# Antibody Fv variants against the enamine deaminase RidA

The Fv covers a surface of the bacterial enamine deaminase RidA made mostly of loops, with an N-terminal stretch, a hydrophobic patch and a run of charged residues beside a helix. Every structure and binding outcome described here is computed, not measured.

Target sequence: MADVPGQQTPSYPFSRAMRAGDFVYISGQIGVKADGKLADGFDAQSRQTMDNIVAALKEQGLTTADVVKCTVMIGDMAKWPEFNTIYRSYFKEGQFPARSAFGANGLALGAALEVDCIAYAPLKGKAK

Starting Fv: VH: QVQLVQSGAEVKKPGSSVKVSCKASGYTFTNYAMSWVRQAPGQGLEYLGIIAIFLGFTNYNEKFKGRVTITADKSTSTAYMELSSLRSEDTAVYYCARGAPIYTLGDPNENVWGQGTMVTVSS VL: DVVMTQSPLSLPVTLGQPASISCRSSQSLVDSKGNTDLYWFQQRPGQSPRRLIYKASNRASGVPDRFSGSGSGTDFTLKISRVEAEDVGVYYCMQSREWPHTFGQGTKLEIK

Predicted complex (target, then binder):
């Protein structure tokens, strides 16, 4: 792959997050670190993926407490128990969102897993 | 043409803070990581931190944890680095550098650099 | 932190002669996908750093073909086949395998 300093990527065909009424939809996250590279290994990618979800929520003024649904895609479902251990640490016990989880044949950039989430975030001024 | 233009030189007293800006142009600002690197006079290069602007995620060098804050303003395509509780050892040229694009198989790190901002900390 | 060690730290070279700079990392820079996270930068006097080599052996755009990188694992080399006056400056290796990314100490290349 050639490196050309004046060349740049096109705009991505997806938003980081989208609001629809009282809900905020977080785009699927993979374990990409701040430097643009995938974290190395399933455990590190699982943590980075969830950290990226938290970062996306924070940009919207939200936390994982506002999340009502997540979808989890895993390349190797044998890793499900390892993922669950990491995943539960991002939520308060007894306040887990609804969740779908399934195996995927392949994910962007060869990621080991991908997660998207939906948050319930009523607009300000509509409290109560 | 891809360009990073930094704010001008600053002279600061110990204990104060400095905030250096880095204005990006000629590319899609949010699609790239932005690093901050410094160089003390006659010394080598060291990272302070990095932000993946699209992800809204930052990593800081533990050496500076608690004193460095890195942010980005997507509307003005400008990244910022703020260093607090300045010491004389913080005298250095501070650079911003554009890293690899997010969500790419390519991996060119720090392929565009700002001109540098001299920060002098003296009593 | 991954320690990057360069050798030599000072490199006087006669114009037109080859130059070789060594870089050793305290751990392997090869990731689980086989990428080698080693980079070379040039800093000419009074200028910002400029990337020369990415992923150990790939020349960045606009870098003359007299520059080449090689090595794998923990041992890396930057070579300049025929040193020119414009090559004066400090050369740094850098790893991006582990955060924080770290640079070598630098090798100052001088003519004569």
């Amino acid at each position: 792959m050639a490196d050309v300093p004046g060349q740049q990527t096109p705009s991505y065909p997806f938003s980081r997050a989208m609001r629809a009424g009282d809900f905020v939809y977080i785009s699927g996250q993979i374990g990409v670190k701040a430097d643009g590279k995938l974290a190395d290994g399933f455990d590190a990618q699982s943590r980075q993926t969830m950290d990226n979800i938290v970062a996306a929520l924070k940009e919207q003024g939200l936390t994982t407490a506002d999340v009502v649904k997540c979808t989890v895609m895993i390349g190797d479902m044998a890793k499900w128990p390892e993922f669950n251990t990491i995943y539960r640490s991002y939520f308060k016990e007894g306040q887990f969102p609804a969740r779908s989880a399934f195996g995927a044949n392949g994910l962007a950039l060869g990621a080991a897993l991908e997660v998207d989430c939906i948050a319930y975030a009523p607009l300000k001024g509509k409290a109560k | 043409q891809v360009q990073l233009v930094q704010s001008g030189a600053e002279v600061k007293k110990p204990g104060s803070s400095v905030k250096v800006s880095c204005k990006a142009s000629g590319y899609t600002f949010t699609n790239y990581a932005m690093s901050w690197v410094r160089q003390a006079p006659g010394q080598g290069l060291e990272y302070l931190g990095i932000i993946a602007i699209f992800l809204g995620f930052t990593n800081y060098n533990e050496k500076f944890k608690g004193r460095v804050t890195i942010t980005a303003d997507k509307s003005t395509s400008t990244a910022y680095m703020e260093l607090s509780s300045l010491r004389s050892e913080d005298t250095a040229v501070y650079y911003c550098a554009r890293g690899a694009p997010i969500y790419t198989l390519g991996d060119p790190n720090e392929n565009v650099w700002g001109q540098g901002t001299m920060v002098t900390v003296s009593s | 932190d991954v320690v990057m060690t360069q050798s030599p730290l000072s490199l006087p070279v006669t114009l037109g002669q080859p130059a070789s700079i060594s870089c050793r990392s305290s751990q392997s820079l090869v990731d689980s996908k086989g990428n080698t996270d080693l980079y070379w930068f040039q800093q000419r006097p009074g200028q910002s750093p400029r990337r020369l080599i990415y992923k150990a052996s790939n020349r960045a755009s606009g870098v003359p073909d007299r520059f080449s990188g090689s090595g794998s694992g923990t041992d890396f080399t930057l070579k300049i086949s025929r040193v020119e006056a414009e090559d004066v400056g400090v050369y740094y290796c850098m790893q991006s395998r582990e955060w924080p990314h770290t640079f070598g100490q630098g090798t100052k290349l001088e003519i004569k």

Numbering is sequential along each chain. Binder residues carry VH or VL, and all others belong to RidA. Initially, CDR-H1 follows Q8 to Y12, CDR-H2 and CDR-H3 share the patch around Y12, F14 and V32, and VL meets D35, K37 and D40.

## 1. VH Y103M/VL D31R

VH Y103M/VL D31R is a poorer predicted binder than the start, which remains the current lead. The VH Y103 ring lies against Y12, F14, I30, V32 and L109, while VL D31 only grazes D40. The variant cannot be placed reliably. Lost aromatic packing is a plausible cause, but either edit could be responsible.

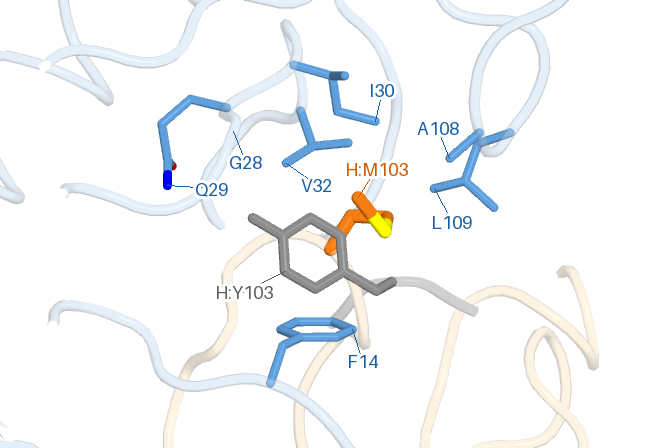
VH Y103M near F14, I30, V32 and L109, with the old side chain gray, the new one orange and target residues blue. In every panel, a dashed line is a polar contact in that particular model; the text follows the consensus of the predictions, so the two can differ.

## 2. VH N31D/L55F

VH N31D/L55F is predicted to be harmful. VH N31 hydrogen-bonds to T9, P10 and Y12, and VH L55 rests against R16 and V32. The pair adds charge to CDR-H1 and bulk to CDR-H2, and no dependable model shows how either fits.

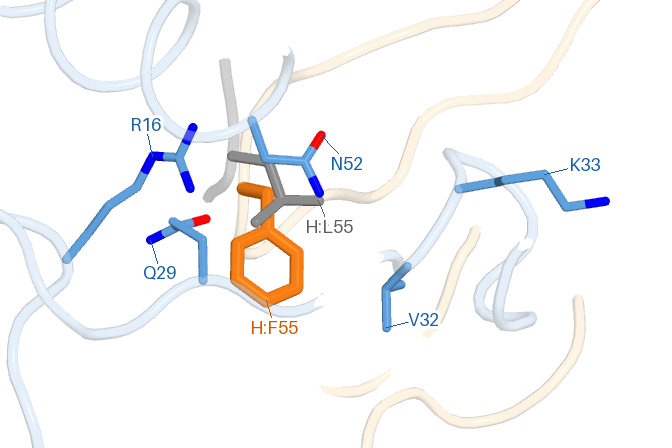
VH L55F beside R16, Q29 and V32.

## 3. VH A100R

VH A100R is predicted to be helpful and is carried forward. This CDR-H3 alanine scarcely reaches D35, whereas arginine extends along D35, G36 and K37. A34 also gains a backbone hydrogen bond with VH A52 and contact with VH N59. The long side chain probably fills unused space against this loop.

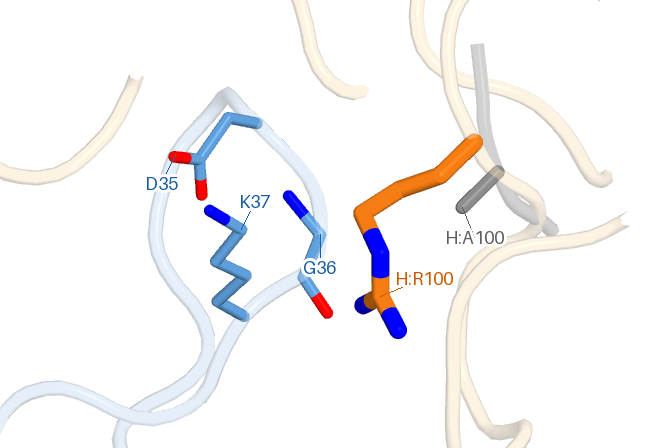
VH A100R alongside D35, G36 and K37.

## 4. VH F54M/VL S32H

VH F54M/VL S32H gives a far poorer predicted binder than the current lead. VH F54 contacts Y12, F14 and R16, and VL S32 hydrogen-bonds to D40. The variant's placement is uncertain, so the cost could come from losing the flat ring, replacing the small hydroxyl side chain, or both.

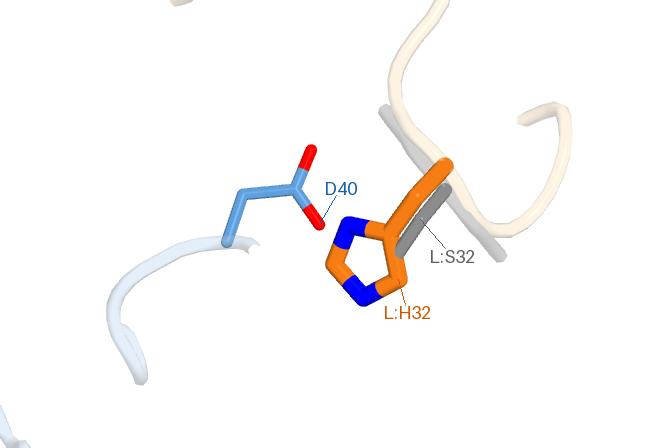
VL S32H near D40, overlaid on the earlier design's pose.

## 5. VL D31G

VL D31G is predicted to be very harmful. The aspartate's marginal contact with D40 does not explain this, and no reliable complex emerges. Glycine may loosen CDR-L1, which presents VL S32 to the target.

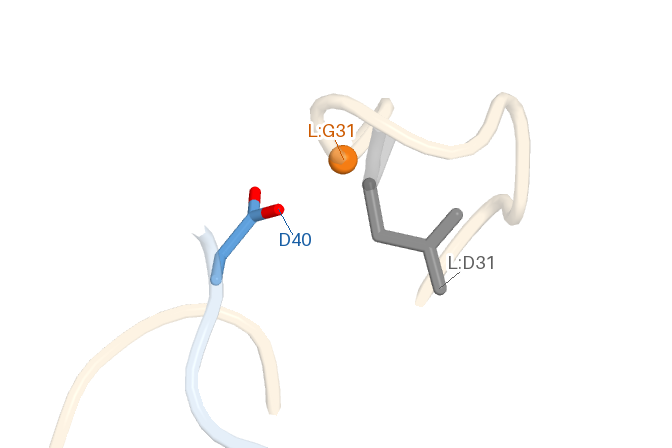
VL D31G near D40, superimposed on the earlier design's pose.

## 6. VL K33W

With VL K33W, the Fv is a much poorer predicted binder. The lysine has no consistent target contact in the current lead, and the variant has no trustworthy placement, so contacts offer no explanation. A bulky indole may be hard to accommodate in CDR-L1.

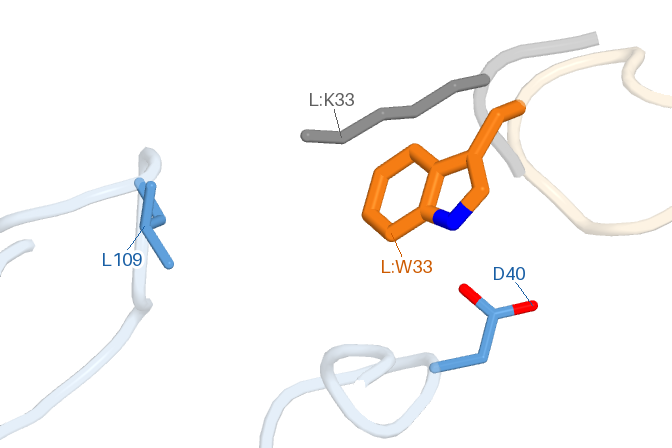
VL K33W with D40 and L109, overlaid on the earlier design's pose.

## 7. VH Y27F

VH Y27F is predicted to be harmless, but brings no gain and is not kept. In the current lead the tyrosine makes no persistent target contact, and phenylalanine only brushes Q8. The hydroxyl appears dispensable.

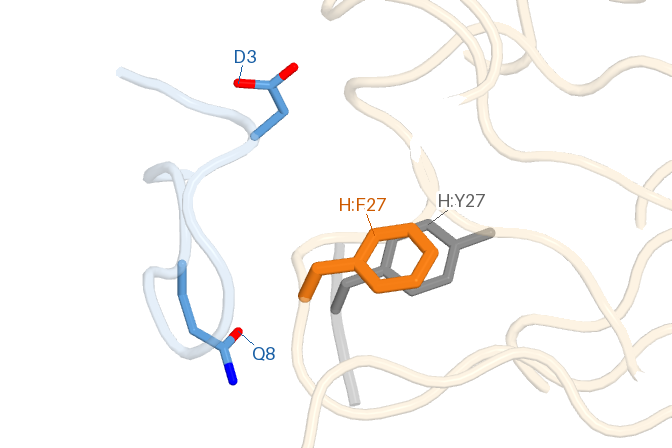
VH Y27F with D3 and Q8.

## 8. VH Y103F/T104D

VH Y103F/T104D is predicted to be strongly harmful. VH Y103 sits on the hydrophobic patch and VH T104 lightly touches L109, but the new contacts cannot be established. A carboxylate beside nonpolar residues may be costly, although loss of the tyrosine hydroxyl could also matter.

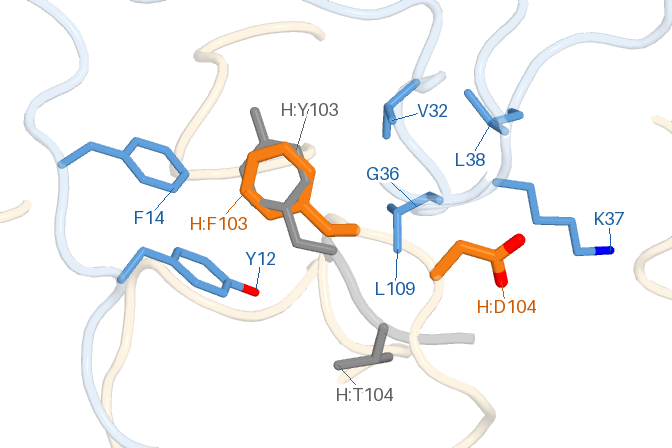
VH Y103F/T104D near Y12, F14, V32 and L109.

## 9. VH A52T

VH A52T yields a far poorer predicted binder. This CDR-H2 alanine nestles against A34, and their backbones share a hydrogen bond. The variant has no convincing bound arrangement; a branched side chain probably obstructs so close an approach.

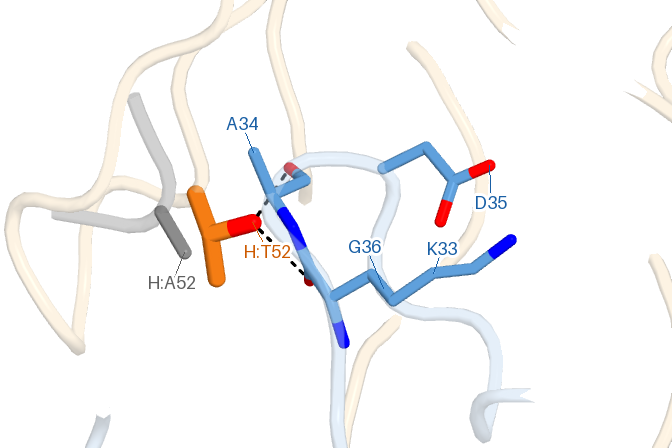
VH A52T beside K33, A34 and D35.

## 10. VH I50M

VH I50M is predicted to be very harmful. Isoleucine presses against A34 and D35, while the methionine variant cannot be positioned with confidence. Both residues are hydrophobic, which suggests that the compact, branched shape matters here.

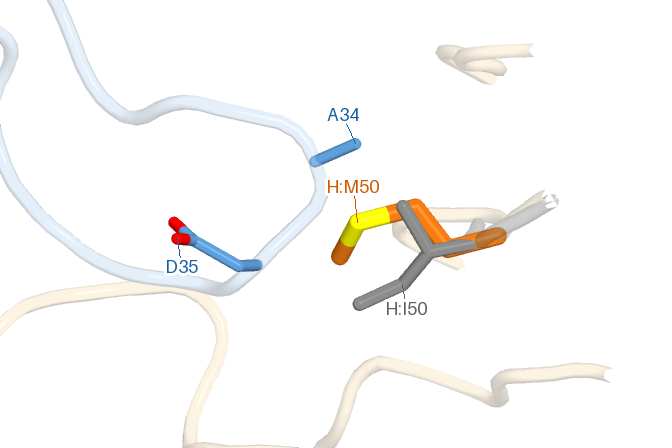
VH I50M near A34 and D35, laid onto the earlier design's pose.

## 11. VH I102V

VH I102V makes a poorer predicted binder. The isoleucine's backbone hydrogen bond to Y12 gives way to glancing contacts with Y12, V32, G36 and L109, and VH Y103 loses its packing against V32. The extra carbon of isoleucine may help seat CDR-H3.

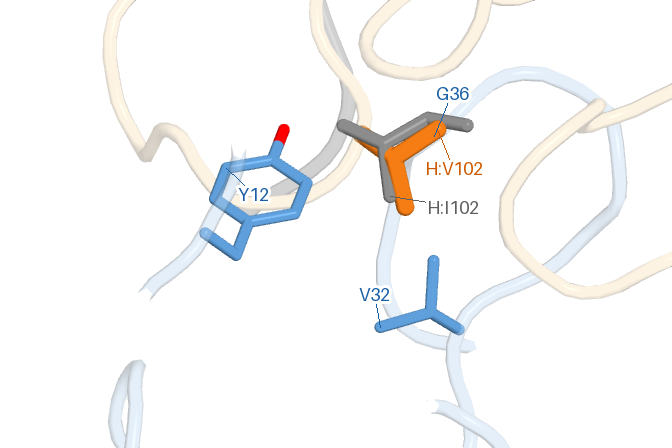
VH I102V among Y12, V32 and G36.

## 12. VH N31D

Alone, VH N31D is predicted to be harmless, and the current lead stands. Aspartate keeps the packing against Y12, trades a hydrogen bond to the P10 backbone for one to the S11 backbone, and bonds to Y12 through its own backbone. This points toward VH L55F as the problem in variant 2, although that variant lacks VH A100R.

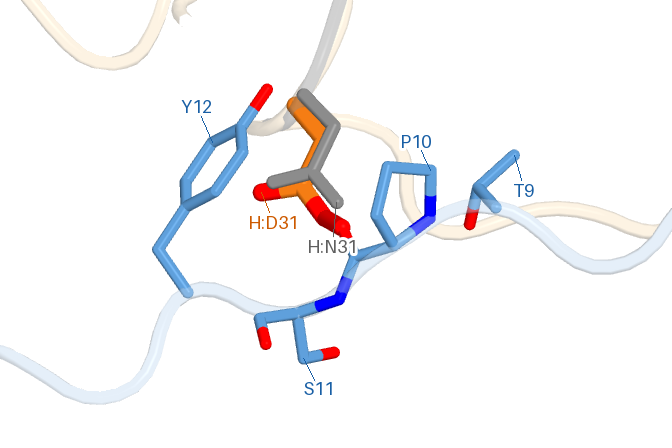
VH N31D along T9, P10, S11 and Y12.

## 13. VH R100H/I102R

VH R100H/I102R is a much poorer predicted binder. The pair shortens the side chain lying along D35 to K37 and puts a long, charged one on the residue whose backbone bonds to Y12. Either could unsettle CDR-H3, and no reliable structure distinguishes them.

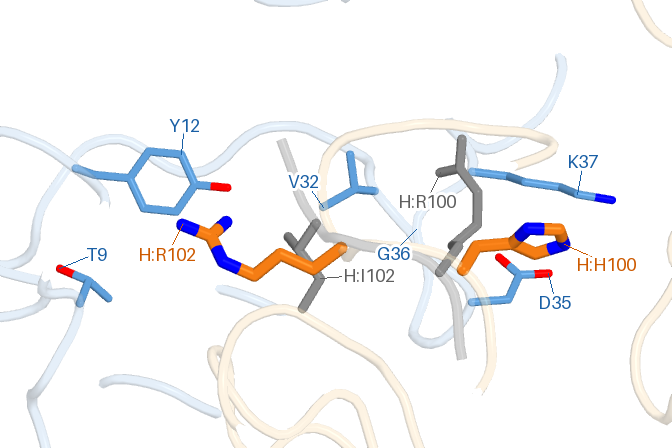
VH R100H/I102R with Y12, V32, D35 and K37.

## 14. VH F57L

VH F57L is a better predicted binder and becomes the current lead. Phenylalanine contacts A34, Q48 and D51, whereas leucine keeps A34 and meets the helix at N52. VL K33 gains a hydrogen bond to the L109 backbone. Meanwhile VH F54 loses its backbone bond to R16, VH N59 its packing with A34, and VH Y103 its packing with V32. A smaller residue may fit better beside the helix, but these mixed changes leave the cause open.

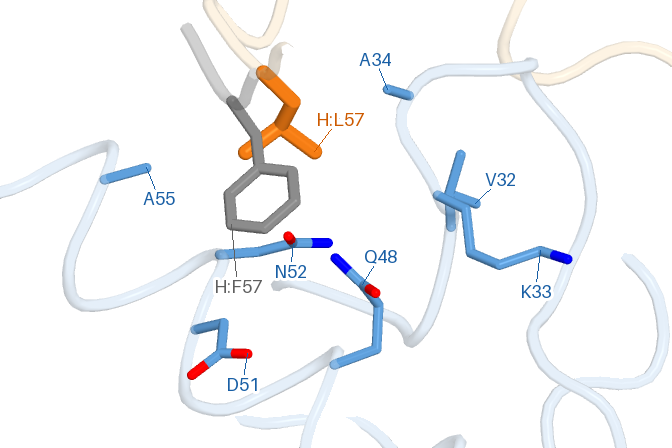
VH F57L near A34, Q48, D51 and N52.

## 15. VH Y103V/L105Y

VH Y103V/L105Y is predicted to be severely harmful. Valine retains Y12 and F14 but no longer reaches I30. The new tyrosine keeps the leucine's contact with L109 and hydrogen-bonds to that residue's backbone, while VH T104 now meets Y12. These gains may fail to offset poorer filling of the hydrophobic patch, though neither edit is tested alone.

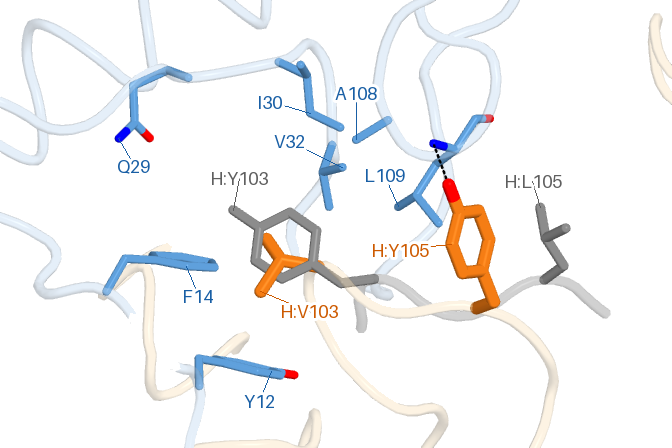
VH Y103V/L105Y among Y12, F14, I30 and L109.

## 16. VH L57T/VL S96D

VH L57T/VL S96D is predicted to be helpful, and both edits enter the current lead. Threonine only skims R16, A34, N52 and A55, giving up the leucine's firmer contact with A34 and N52. In CDR-L3, aspartate turns the serine's hydrogen bond with K37 into a salt bridge and keeps the backbone bond. VL K33 loses its bond to L109. The charge pairing is a plausible source of the gain, but the two contributions are not separated.

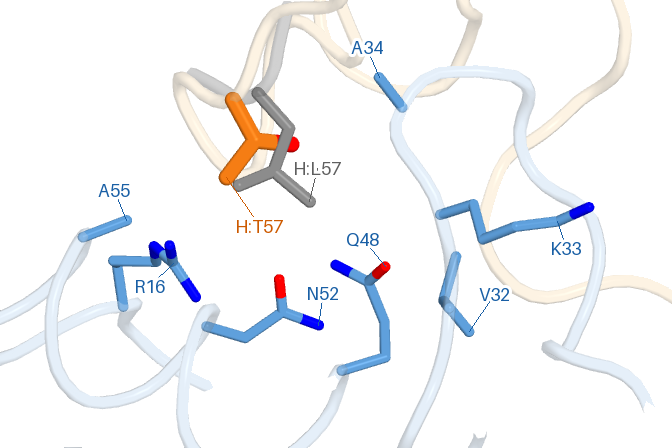
VH L57T near R16, A34, N52 and A55.

## 17. VH A52V

VH A52V produces a far poorer predicted binder. Valine contacts D35 in place of A34, and the backbone bond with A34 disappears. VH A33 loses its packing with D35, VH I50 its packing with A34, and VH L55 its backbone bond to R16. New contacts from VH T57, VH T104 and VL S32 do not compensate. As with threonine here, added bulk seems to displace the target loop.

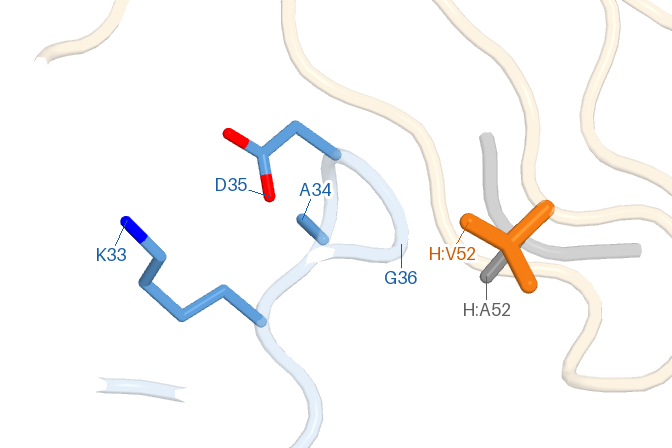
VH A52V beside A34, D35 and G36.

## The resulting design and what RidA favors

Variant 16 is the best design overall and a far better predicted binder than the start. It carries VH F57T/A100R and VL S96D, and its interface is modelled with confidence.

Final Fv: VH: QVQLVQSGAEVKKPGSSVKVSCKASGYTFTNYAMSWVRQAPGQGLEYLGIIAIFLGTTNYNEKFKGRVTITADKSTSTAYMELSSLRSEDTAVYYCARGRPIYTLGDPNENVWGQGTMVTVSS VL: DVVMTQSPLSLPVTLGQPASISCRSSQSLVDSKGNTDLYWFQQRPGQSPRRLIYKASNRASGVPDRFSGSGSGTDFTLKISRVEAEDVGVYYCMQDREWPHTFGQGTKLEIK

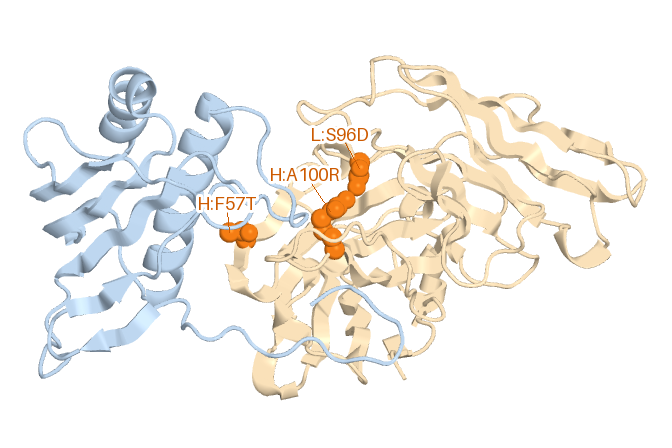
The final complex, with RidA pale blue, the Fv pale orange and side chains that differ from the start as orange spheres.

Along the loop from A34 to D40, the predictions favor a close fit: a tiny alanine at VH 52, a branched isoleucine at VH 50 and a long arginine at VH 100, despite its proximity to the like charge of K37. Complementary polar groups surround them. VL D37 and VL D96 pair with K37, VL R97 and VL S32 with D40, and VL H101 with D35.

Over Y12 and F14, the predictions favor keeping the aromatic VH F54 and VH Y103, although both are changed only in paired edits. Isoleucine is preferred to valine at neighboring VH 102. VH 57 appears to suit a side chain smaller than phenylalanine, and VH 27 and VH 31 tolerate the conservative edits tried.

The clearest things to avoid are branching at VH 52, methionine at VH 50, glycine at VL 31 and tryptophan at VL 33. The last two show that a residue with little direct target contact can still matter greatly to predicted binding.